# Changing a minibinder against pyrrolidone-carboxylate peptidase

The target is pyrrolidone-carboxylate peptidase from Cyanobacteriota.

Target sequence: MQKKILLTSFDIWLSQQESNSSDDLLLGLAKMASLSHDLKFLHRLPVDVQLASSLVIAKINELQPDYIICCGMAASRSQLSVEVLASSTSTLPVEFTNSADILPQESRNSPENILQTSVDLEKLLVGTAAVEISYDCGKFVCEGLYYSVLDYLHQSQLSIKCIFVHVPIFNPENLPKIIADFIVIINNLALL

Starting binder: MSPLEELFEKLPEEVKKILEKDGAKGIKEAYSKGKISKKEFKQAAEVLYAKLGPKEFDKIFEF

Structure prediction before any mutation:
Amino acid sequence: MQKKILLTSFDIWLSQQESNSSDDLLLGLAKMASLSHDLKFLHRLPVDVQLASSLVIAKINELQPDYIICCGMAASRSQLSVEVLASSTSTLPVEFTNSADILPQESRNSPENILQTSVDLEKLLVGTAAVEISYDCGKFVCEGLYYSVLDYLHQSQLSIKCIFVHVPIFNPENLPKIIADFIVIINNLALL
Amino acid sequence: MSPLEELFEKLPEEVKKILEKDGAKGIKEAYSKGKISKKEFKQAAEVLYAKLGPKEFDKIFEF
């Protein structure tokens, strides 16, 4: 049965960055003719937790996908990694620098919430060559987005399943392998 | 003056002080506490990225 899968990537943030590997991966996938599922791409999300989250949530409502794969660049990692969980601490508006939005005491008085993907990641990775399971989604936009989407799906009682994949920086030796592993992940996800 | 020194010298004075005293950790803390703006945070990140390169920046900034 064909599945509808929403895939997202981030834009570059800093002027010295040449590209974002998460978007490079999605652009590569979009050119492939042999994929068996309906892939919907939301490219180059802004590096801003609130704005990125709003854009993804709006796209979820528009498309009603079966699955969501959010992707972000991880320059310090050497292979794909799939994130188990995200903490609510990264969803606070970093625009608190505007005095109207400061919530530091709220984080002290409210328990940190942790959300996990409902996808069985061990099954997801069957047949991949070099993919890690990660418990550390970072402390900024990647974690904030992941948490916001998981929270939205839960609060809205949607059965849509979501994973977050960190994508390393490519080189000629790892590029074909990363693409192959990502295709395995897509195909496995559609069975879970 | 090197290109990195030029980037640093163009930062707002408050950002320069934080970077000199407490580095990347200080910048992240100041931003989370609202002591520097989103624009100032990004300006500091530009300098740190130029200094550290992508891999070390990623590790330290916990992006």

Every structure and binding outcome here is computed rather than measured.

## The Trp13 and Phe140 patch of the target

Does changing the binder's phenylalanine 41 and lysine 42 to leucine, and lysine 55 to tyrosine, weaken or strengthen binding?

Result: It weakens predicted binding. On binder helix 4, both leucines still rest against target Trp13, but Leu42 cannot make lysine's hydrogen bond to that residue's backbone. Tyr55, on binder helix 5, keeps the contact with target Ser76. The lost bond may matter, though no change is tested alone. The starting design remains the baseline.

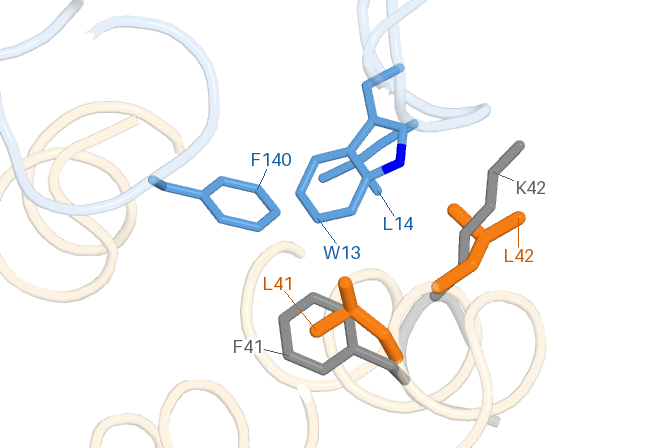
Phenylalanine 41 and lysine 42 to leucine beside target Trp13, Leu14 and Phe140, with old side chains gray, new ones orange and target residues blue. Throughout, dashed lines are the polar contacts of just the one model drawn; the description keeps to bonds found in a majority of the models.

Could changing serine 32 to asparagine and glutamate 62 to glutamine boost the binder's affinity?

Result: No, predicted binding stays about level, and neither change is kept. In the binder's tail, Gln62 gives up a salt bridge and backbone hydrogen bond to target Lys139, but bonds to target Asp136, perhaps an even trade. Asn32, on binder helix 3, only grazes the target.

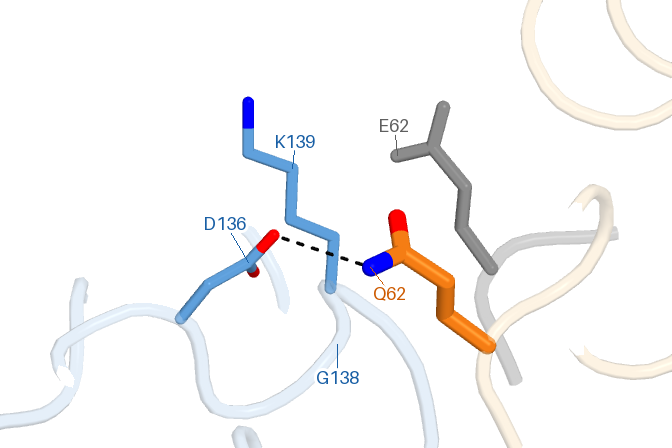
Glutamate 62 to glutamine beside target Asp136, Gly138 and Lys139.

Does changing lysine 28 to leucine, serine 32 to asparagine and phenylalanine 63 to tyrosine make this a better binder?

Result: Yes, it is predicted to, and this variant becomes the baseline. The binder shifts on the target. Its terminal Tyr63 keeps target Trp13 and Phe140, adds Val47 and Met73, and hydrogen-bonds to Gln17, as its new hydroxyl allows. Its backbone bonds to target Asn20 and Met73.

On binder helix 3, Leu28 lies against target Lys139 and Phe140, where lysine made no lasting contact, while Asn32 stays peripheral. Binder Glu62 leaves target Lys139 for Arg77 and His166. The gain cannot be assigned to one change.

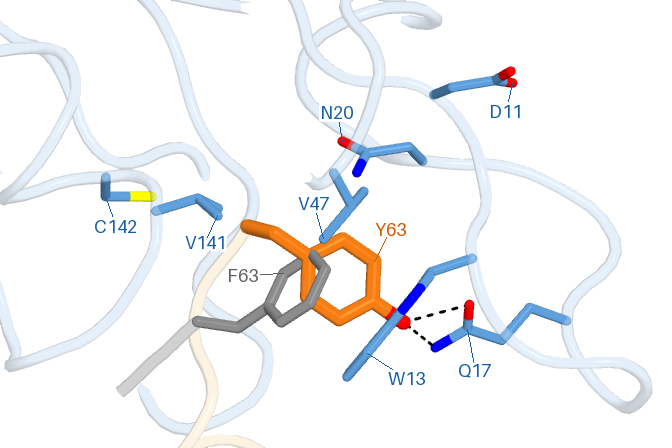
Phenylalanine 63 to tyrosine near target Trp13, Gln17, Asn20 and Val47, with the old binder laid onto the new pose.

## The target loop from Met73 to Arg77

Does changing the binder's lysine 55 to methionine weaken or strengthen binding?

Result: Neither; predicted binding is about steady, and the baseline stands. Methionine sits against target Ser76, which lysine only brushes, while binder Glu62 loses its hydrogen bond to target His166.

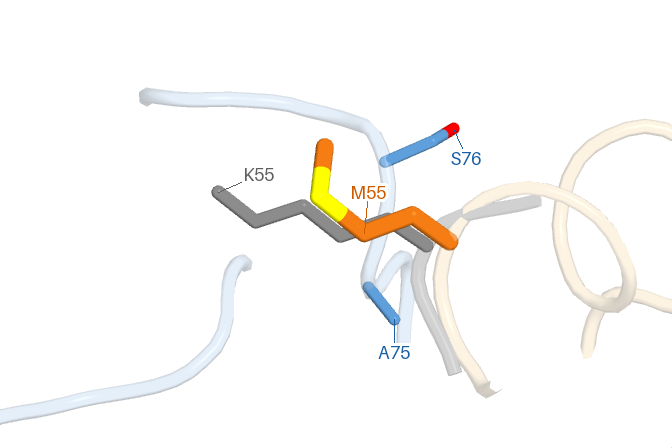
Lysine 55 to methionine beside target Ala75 and Ser76.

Could changing aspartate 58 to serine boost the binder's affinity?

Result: Yes, it boosts predicted binding, and Ser58 joins the baseline. From binder helix 5, serine keeps aspartate's hydrogen bonds to the backbone of target Ala75 and Ser76, but drops the Ala74 contact and the bond to the Ser76 side chain. Contacts alone do not explain the gain. A small, neutral hydroxyl may cost less to bury against this loop than a carboxylate.

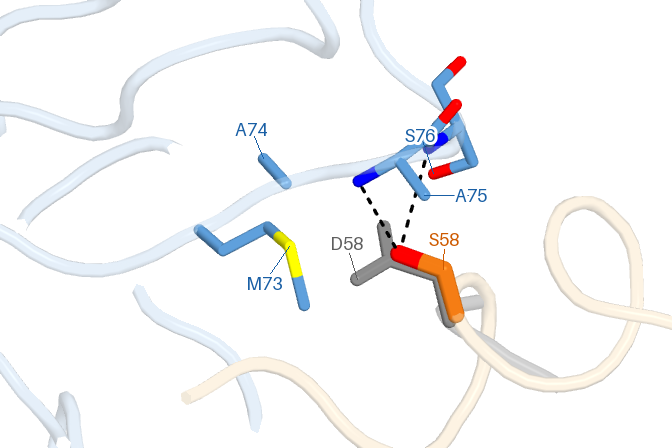
Aspartate 58 to serine beside target Ala74, Ala75 and Ser76.

Does changing glutamate 46 to methionine, lysine 55 to arginine and glutamate 62 to valine make this a better binder?

Result: No, it is predicted to be a much worse one. Met46, on binder helix 4, loses the hydrogen bonds to target Ser15. Binder Val62 still touches target His166 but can neither bond to it nor pair with Arg77, and binder Arg55 hardly reaches target Ser76. Losing polar anchors at both sites plausibly explains the drop.

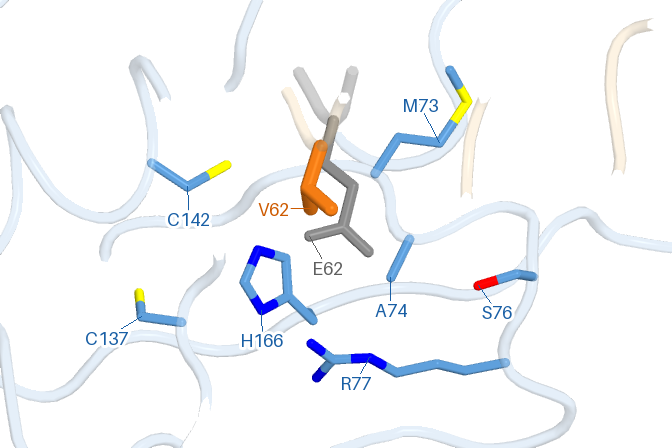
Glutamate 62 to valine beside target Ala74, Arg77 and His166.

Does changing the binder's serine 58 to glutamate, glutamate 62 to serine and tyrosine 63 to alanine weaken or strengthen binding?

Result: It greatly weakens predicted binding. Of the target side chains that surround the tyrosine ring, alanine packs against only Val47. Binder Ser62 loses the salt bridge to target Arg77. Both it and binder Glu58 make new hydrogen bonds, which apparently cannot make up for those losses.

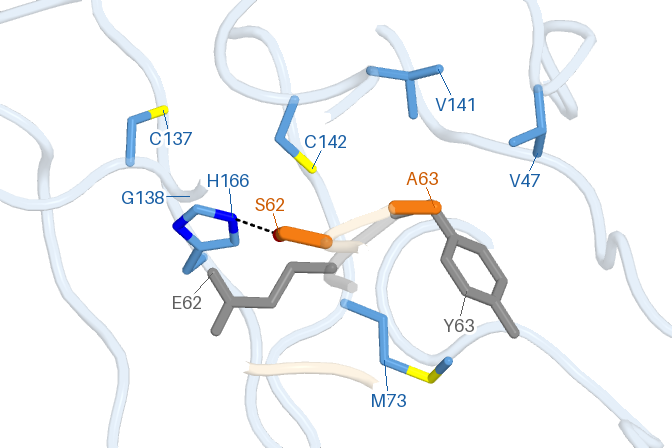
Tyrosine 63 to alanine and glutamate 62 to serine near target Val47, Met73, Cys142 and His166.

## Binder helices 3 and 4, and the tail

Could changing phenylalanine 41 to valine and alanine 45 to glycine boost the binder's affinity?

Result: Yes, modelled binding improves, and both changes enter the baseline. These helix 4 positions now touch less: Val41 keeps target Trp13 but loses Phe140, and Gly45 leaves target Trp13 and only skims Leu14. However, binder Tyr31 gains target Phe140, and binder Phe61 gains target Trp13. The smaller residues may give those rings room to settle.

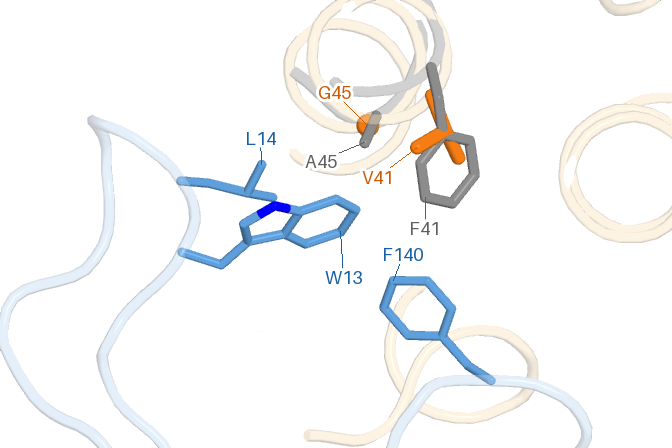
Phenylalanine 41 to valine and alanine 45 to glycine beside target Trp13, Leu14 and Phe140.

Does changing leucine 28 to glutamate, alanine 50 to asparagine and glutamate 62 to tryptophan make this a better binder?

Result: No, a far worse one in the prediction. Binder Glu28 loses leucine's hydrophobic contact with target Phe140. Binder Trp62 covers more surface but forfeits the salt bridge to target Arg77 and the bond to His166, and binder Ser58 loses its hydrogen bonds too. Position 50, on binder helix 4, stays marginal.

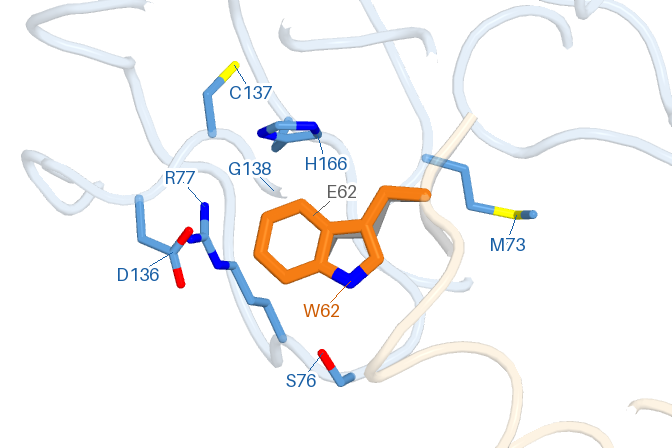
Glutamate 62 to tryptophan beside target Arg77, Asp136, Cys137, Gly138 and His166.

Does changing the binder's asparagine 32 to serine, lysine 38 to leucine and glutamate 46 to isoleucine weaken or strengthen binding?

Result: It sharply weakens predicted binding. Each change removes a polar link. Binder Ser32 lacks the bond that asparagine now makes to the backbone of target Lys139. Leu38, on binder helix 4, cannot form lysine's salt bridge with target Asp48, and binder Ile46 cannot bond to target Ser15. New packing on target Phe140 evidently does not compensate.

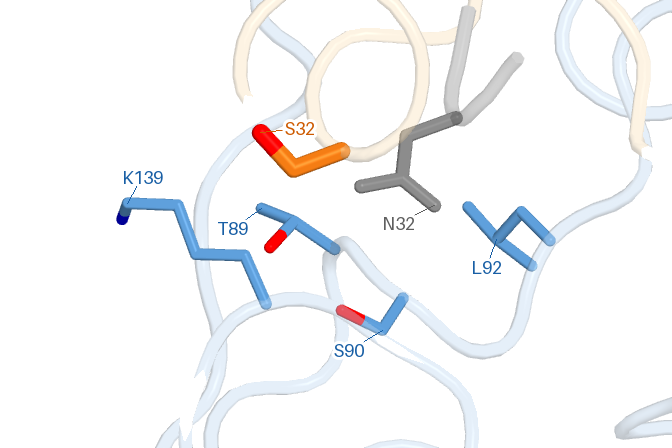
Asparagine 32 to serine near target Thr89, Ser90, Leu92 and Lys139.

Could changing leucine 28 to glutamine, tyrosine 31 to alanine and glutamate 46 to asparagine boost the binder's affinity?

Result: No, predicted binding falls steeply. Binder Gln28 keeps leucine's partners, but Ala31, also on helix 3, lacks the ring that lay against target Leu92 and Phe140. Binder Asn46 is polar yet misses target Ser15, perhaps because it is shorter and uncharged. Binder Ser58 also loses its hydrogen bonds.

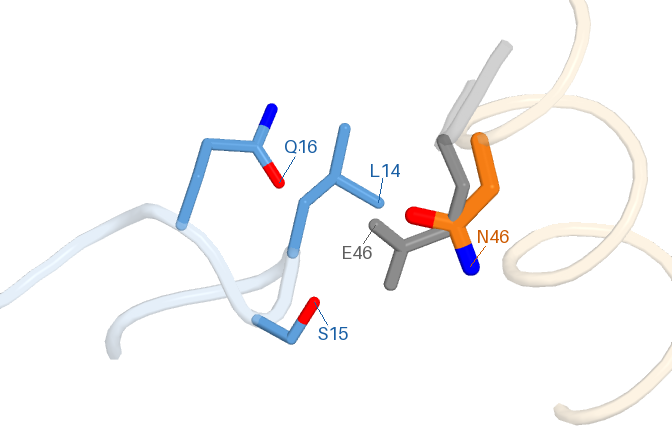
Glutamate 46 to asparagine beside target Leu14, Ser15 and Gln16.

Does changing asparagine 32 to serine and glutamate 62 to tyrosine make this a better binder?

Result: No, it is computed to be a worse one. Binder Ser32 again loses the bond to target Lys139. Binder Tyr62 spreads onto target Cys137, Gly138 and Cys142 but gives up the polar links to Arg77 and His166. In this pose, charge pairing seems worth more than aromatic surface, though position 32 may share the blame.

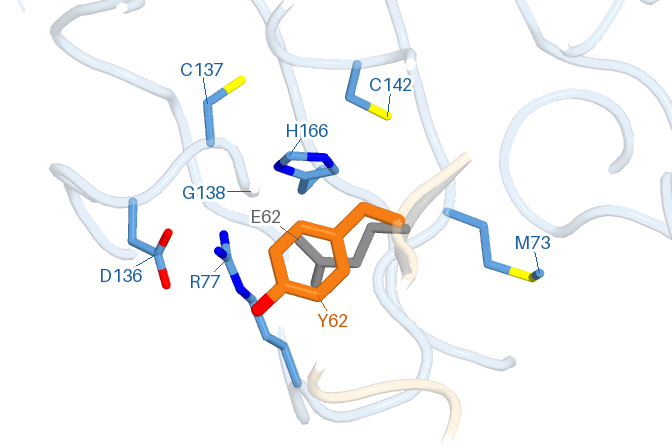
Glutamate 62 to tyrosine beside target Arg77, Cys137, Cys142 and His166.

## Binder helix 5, the central patch and the rim

Does changing the binder's isoleucine 60 to threonine weaken or strengthen binding?

Result: Neither; computed binding holds about steady, and isoleucine stays. Both side chains at this helix 5 position merely brush target Phe140, so there seems little to gain or lose.

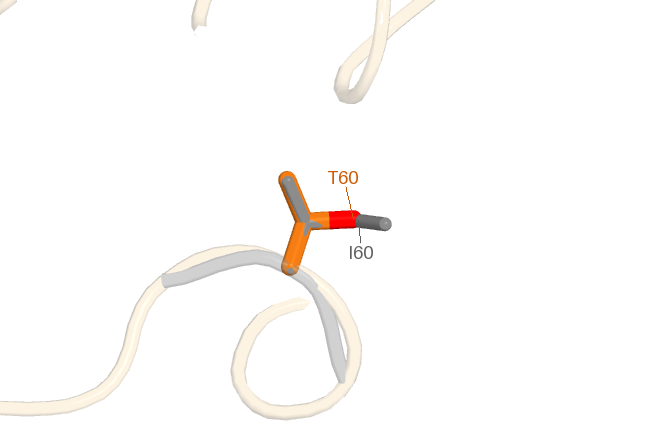
Isoleucine 60 to threonine, with no target residue near enough to draw.

Could changing valine 41 to phenylalanine and proline 54 to leucine boost the binder's affinity?

Result: No, it reduces predicted binding. Binder Phe41 regains target Phe140, and Leu54, on binder helix 5, reaches target Ala75 and Ile169. But binder Tyr31 loses target Phe140, and binder Glu62 loses its bond to target His166. This fits the idea that a ring at 41 crowds out Tyr31, although replacing the proline could also contribute.

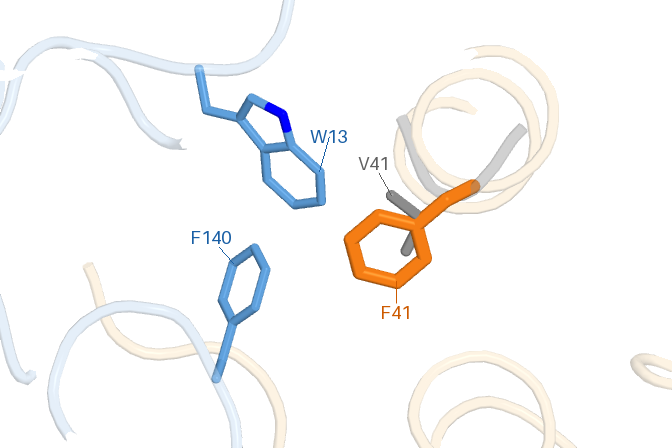
Valine 41 to phenylalanine beside target Trp13 and Phe140.

Does changing glycine 45 to alanine, glutamate 46 to arginine and lysine 55 to isoleucine make this a better binder?

Result: No, it is predicted to be far worse. The binder cannot be placed reliably, so its new contacts are unknown. In the baseline, binder Glu46 accepts hydrogen bonds from target Ser15. Arginine, a positively charged donor, is poorly suited to that role, making it a plausible but unproven cause.

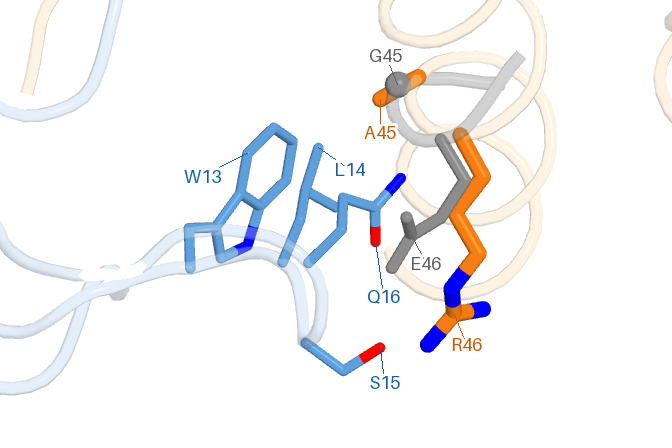
Glutamate 46 to arginine and glycine 45 to alanine near target Trp13, Leu14, Ser15 and Gln16.

Does changing the binder's glycine 34 to valine weaken or strengthen binding?

Result: Neither; the prediction is about the same, and glycine stays. This position lies in the loop between binder helices 3 and 4, and neither residue makes lasting contact with the target.

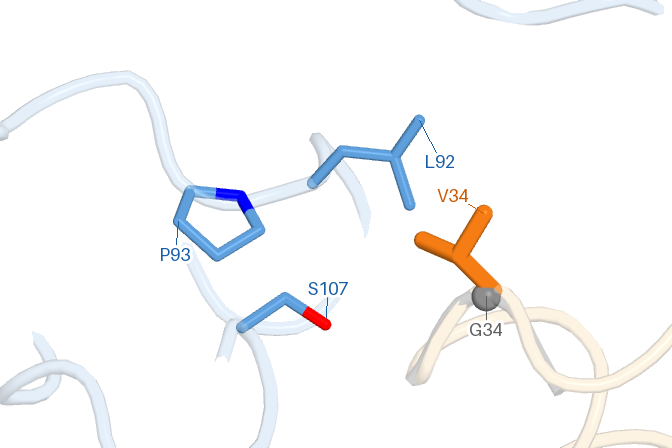
Glycine 34 to valine near target Leu92, Pro93 and Ser107.

Could changing asparagine 32 to threonine, tyrosine 49 to glutamine and phenylalanine 61 to tyrosine boost the binder's affinity?

Result: No, predicted binding drops greatly, and the modelled placement is too uncertain to show why. In the baseline, Tyr49 on binder helix 4 covers target Leu14, Gln16 and Gln17, while Phe61 in the tail meets target Trp13 and Phe140. Disturbing either ring, or the bond from binder Asn32, could be responsible.

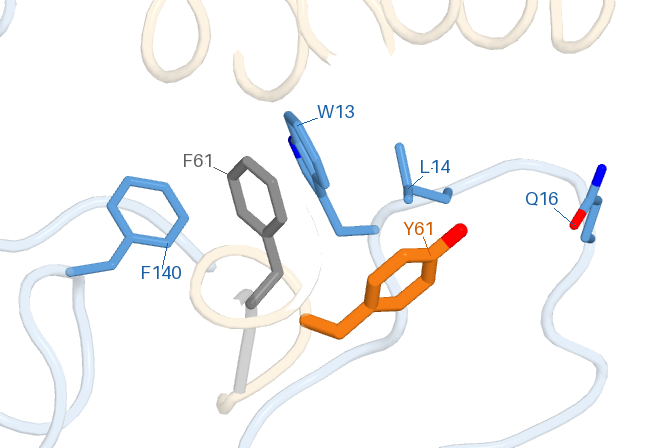
Phenylalanine 61 to tyrosine near target Trp13, Leu14, Gln16 and Phe140.

Does changing serine 58 to tryptophan make this a better binder?

Result: No, a worse one by prediction. Tryptophan reaches target Trp13, Gln17 and Met73 but loses serine's bonds to the backbone of target Ala75 and Ser76. The binder's tail gains hydrogen bonds elsewhere, yet its Glu62 leaves target His166. This position appears to suit a small hydrogen-bonding side chain better than a bulky ring.

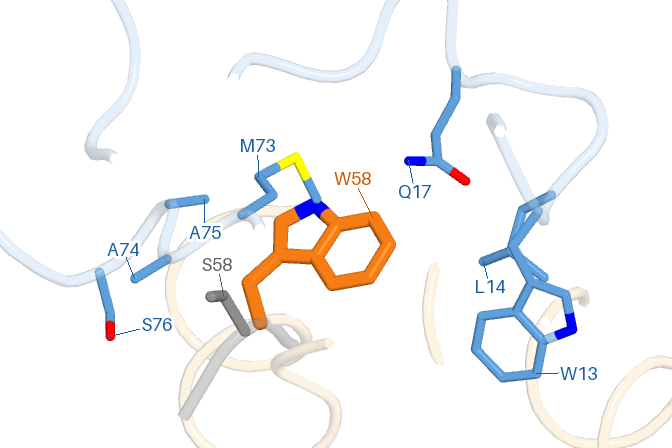
Serine 58 to tryptophan beside target Trp13, Gln17, Met73, Ala75 and Ser76.

## The whole interface

The best design is the variant that introduces Val41 and Gly45, carrying forward Leu28, Asn32, Ser58 and Tyr63. It is predicted to bind far better than the starting binder, and its interface is modelled with confidence.

Final binder: MSPLEELFEKLPEEVKKILEKDGAKGILEAYNKGKISKKEVKQAGEVLYAKLGPKEFSKIFEY

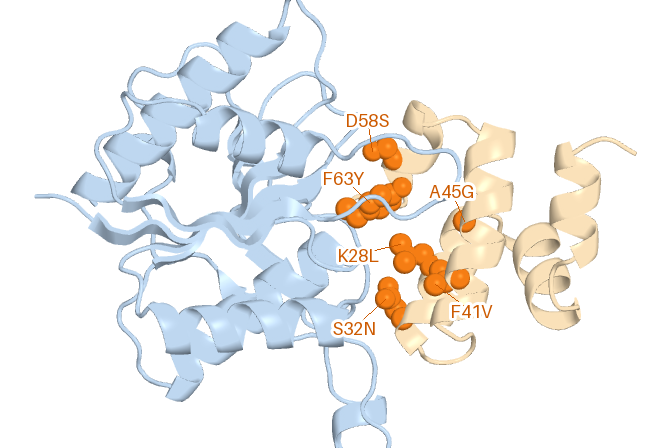
The final complex, with the target pale blue, the binder pale orange and side chains that differ from the start as orange spheres.

What does this target want from a binder?

The predictions favor hydrophobic cover for target Trp13, Leu14 and Phe140, supplied by binder Leu28, Tyr31, Val41, Tyr49, Phe57, Phe61 and Tyr63. Tyrosine at 63 offers both a ring and a hydrogen-bonding hydroxyl. Small residues at binder positions 41 and 45 are favored as a pair.

Around that patch, they favor matched polar groups on the binder: glutamate at 46 for target Ser15, glutamate at 62 for target Arg77 and His166, lysine at 38 for target Asp48, and Asn32, Lys42 and Ser58 for exposed target backbone. Only the benefit of Ser58 is isolated; the others are inferred from combined changes. Binder positions 34, 55 and 60 each tolerate the one change tried there alone.

The predictions disfavor replacing either glutamate in the final pose, stripping the rings from binder positions 31, 49 or 63, and placing a bulky aromatic at 41, 58 or 62. They give no reward for extra contact area that costs these salt bridges and hydrogen bonds.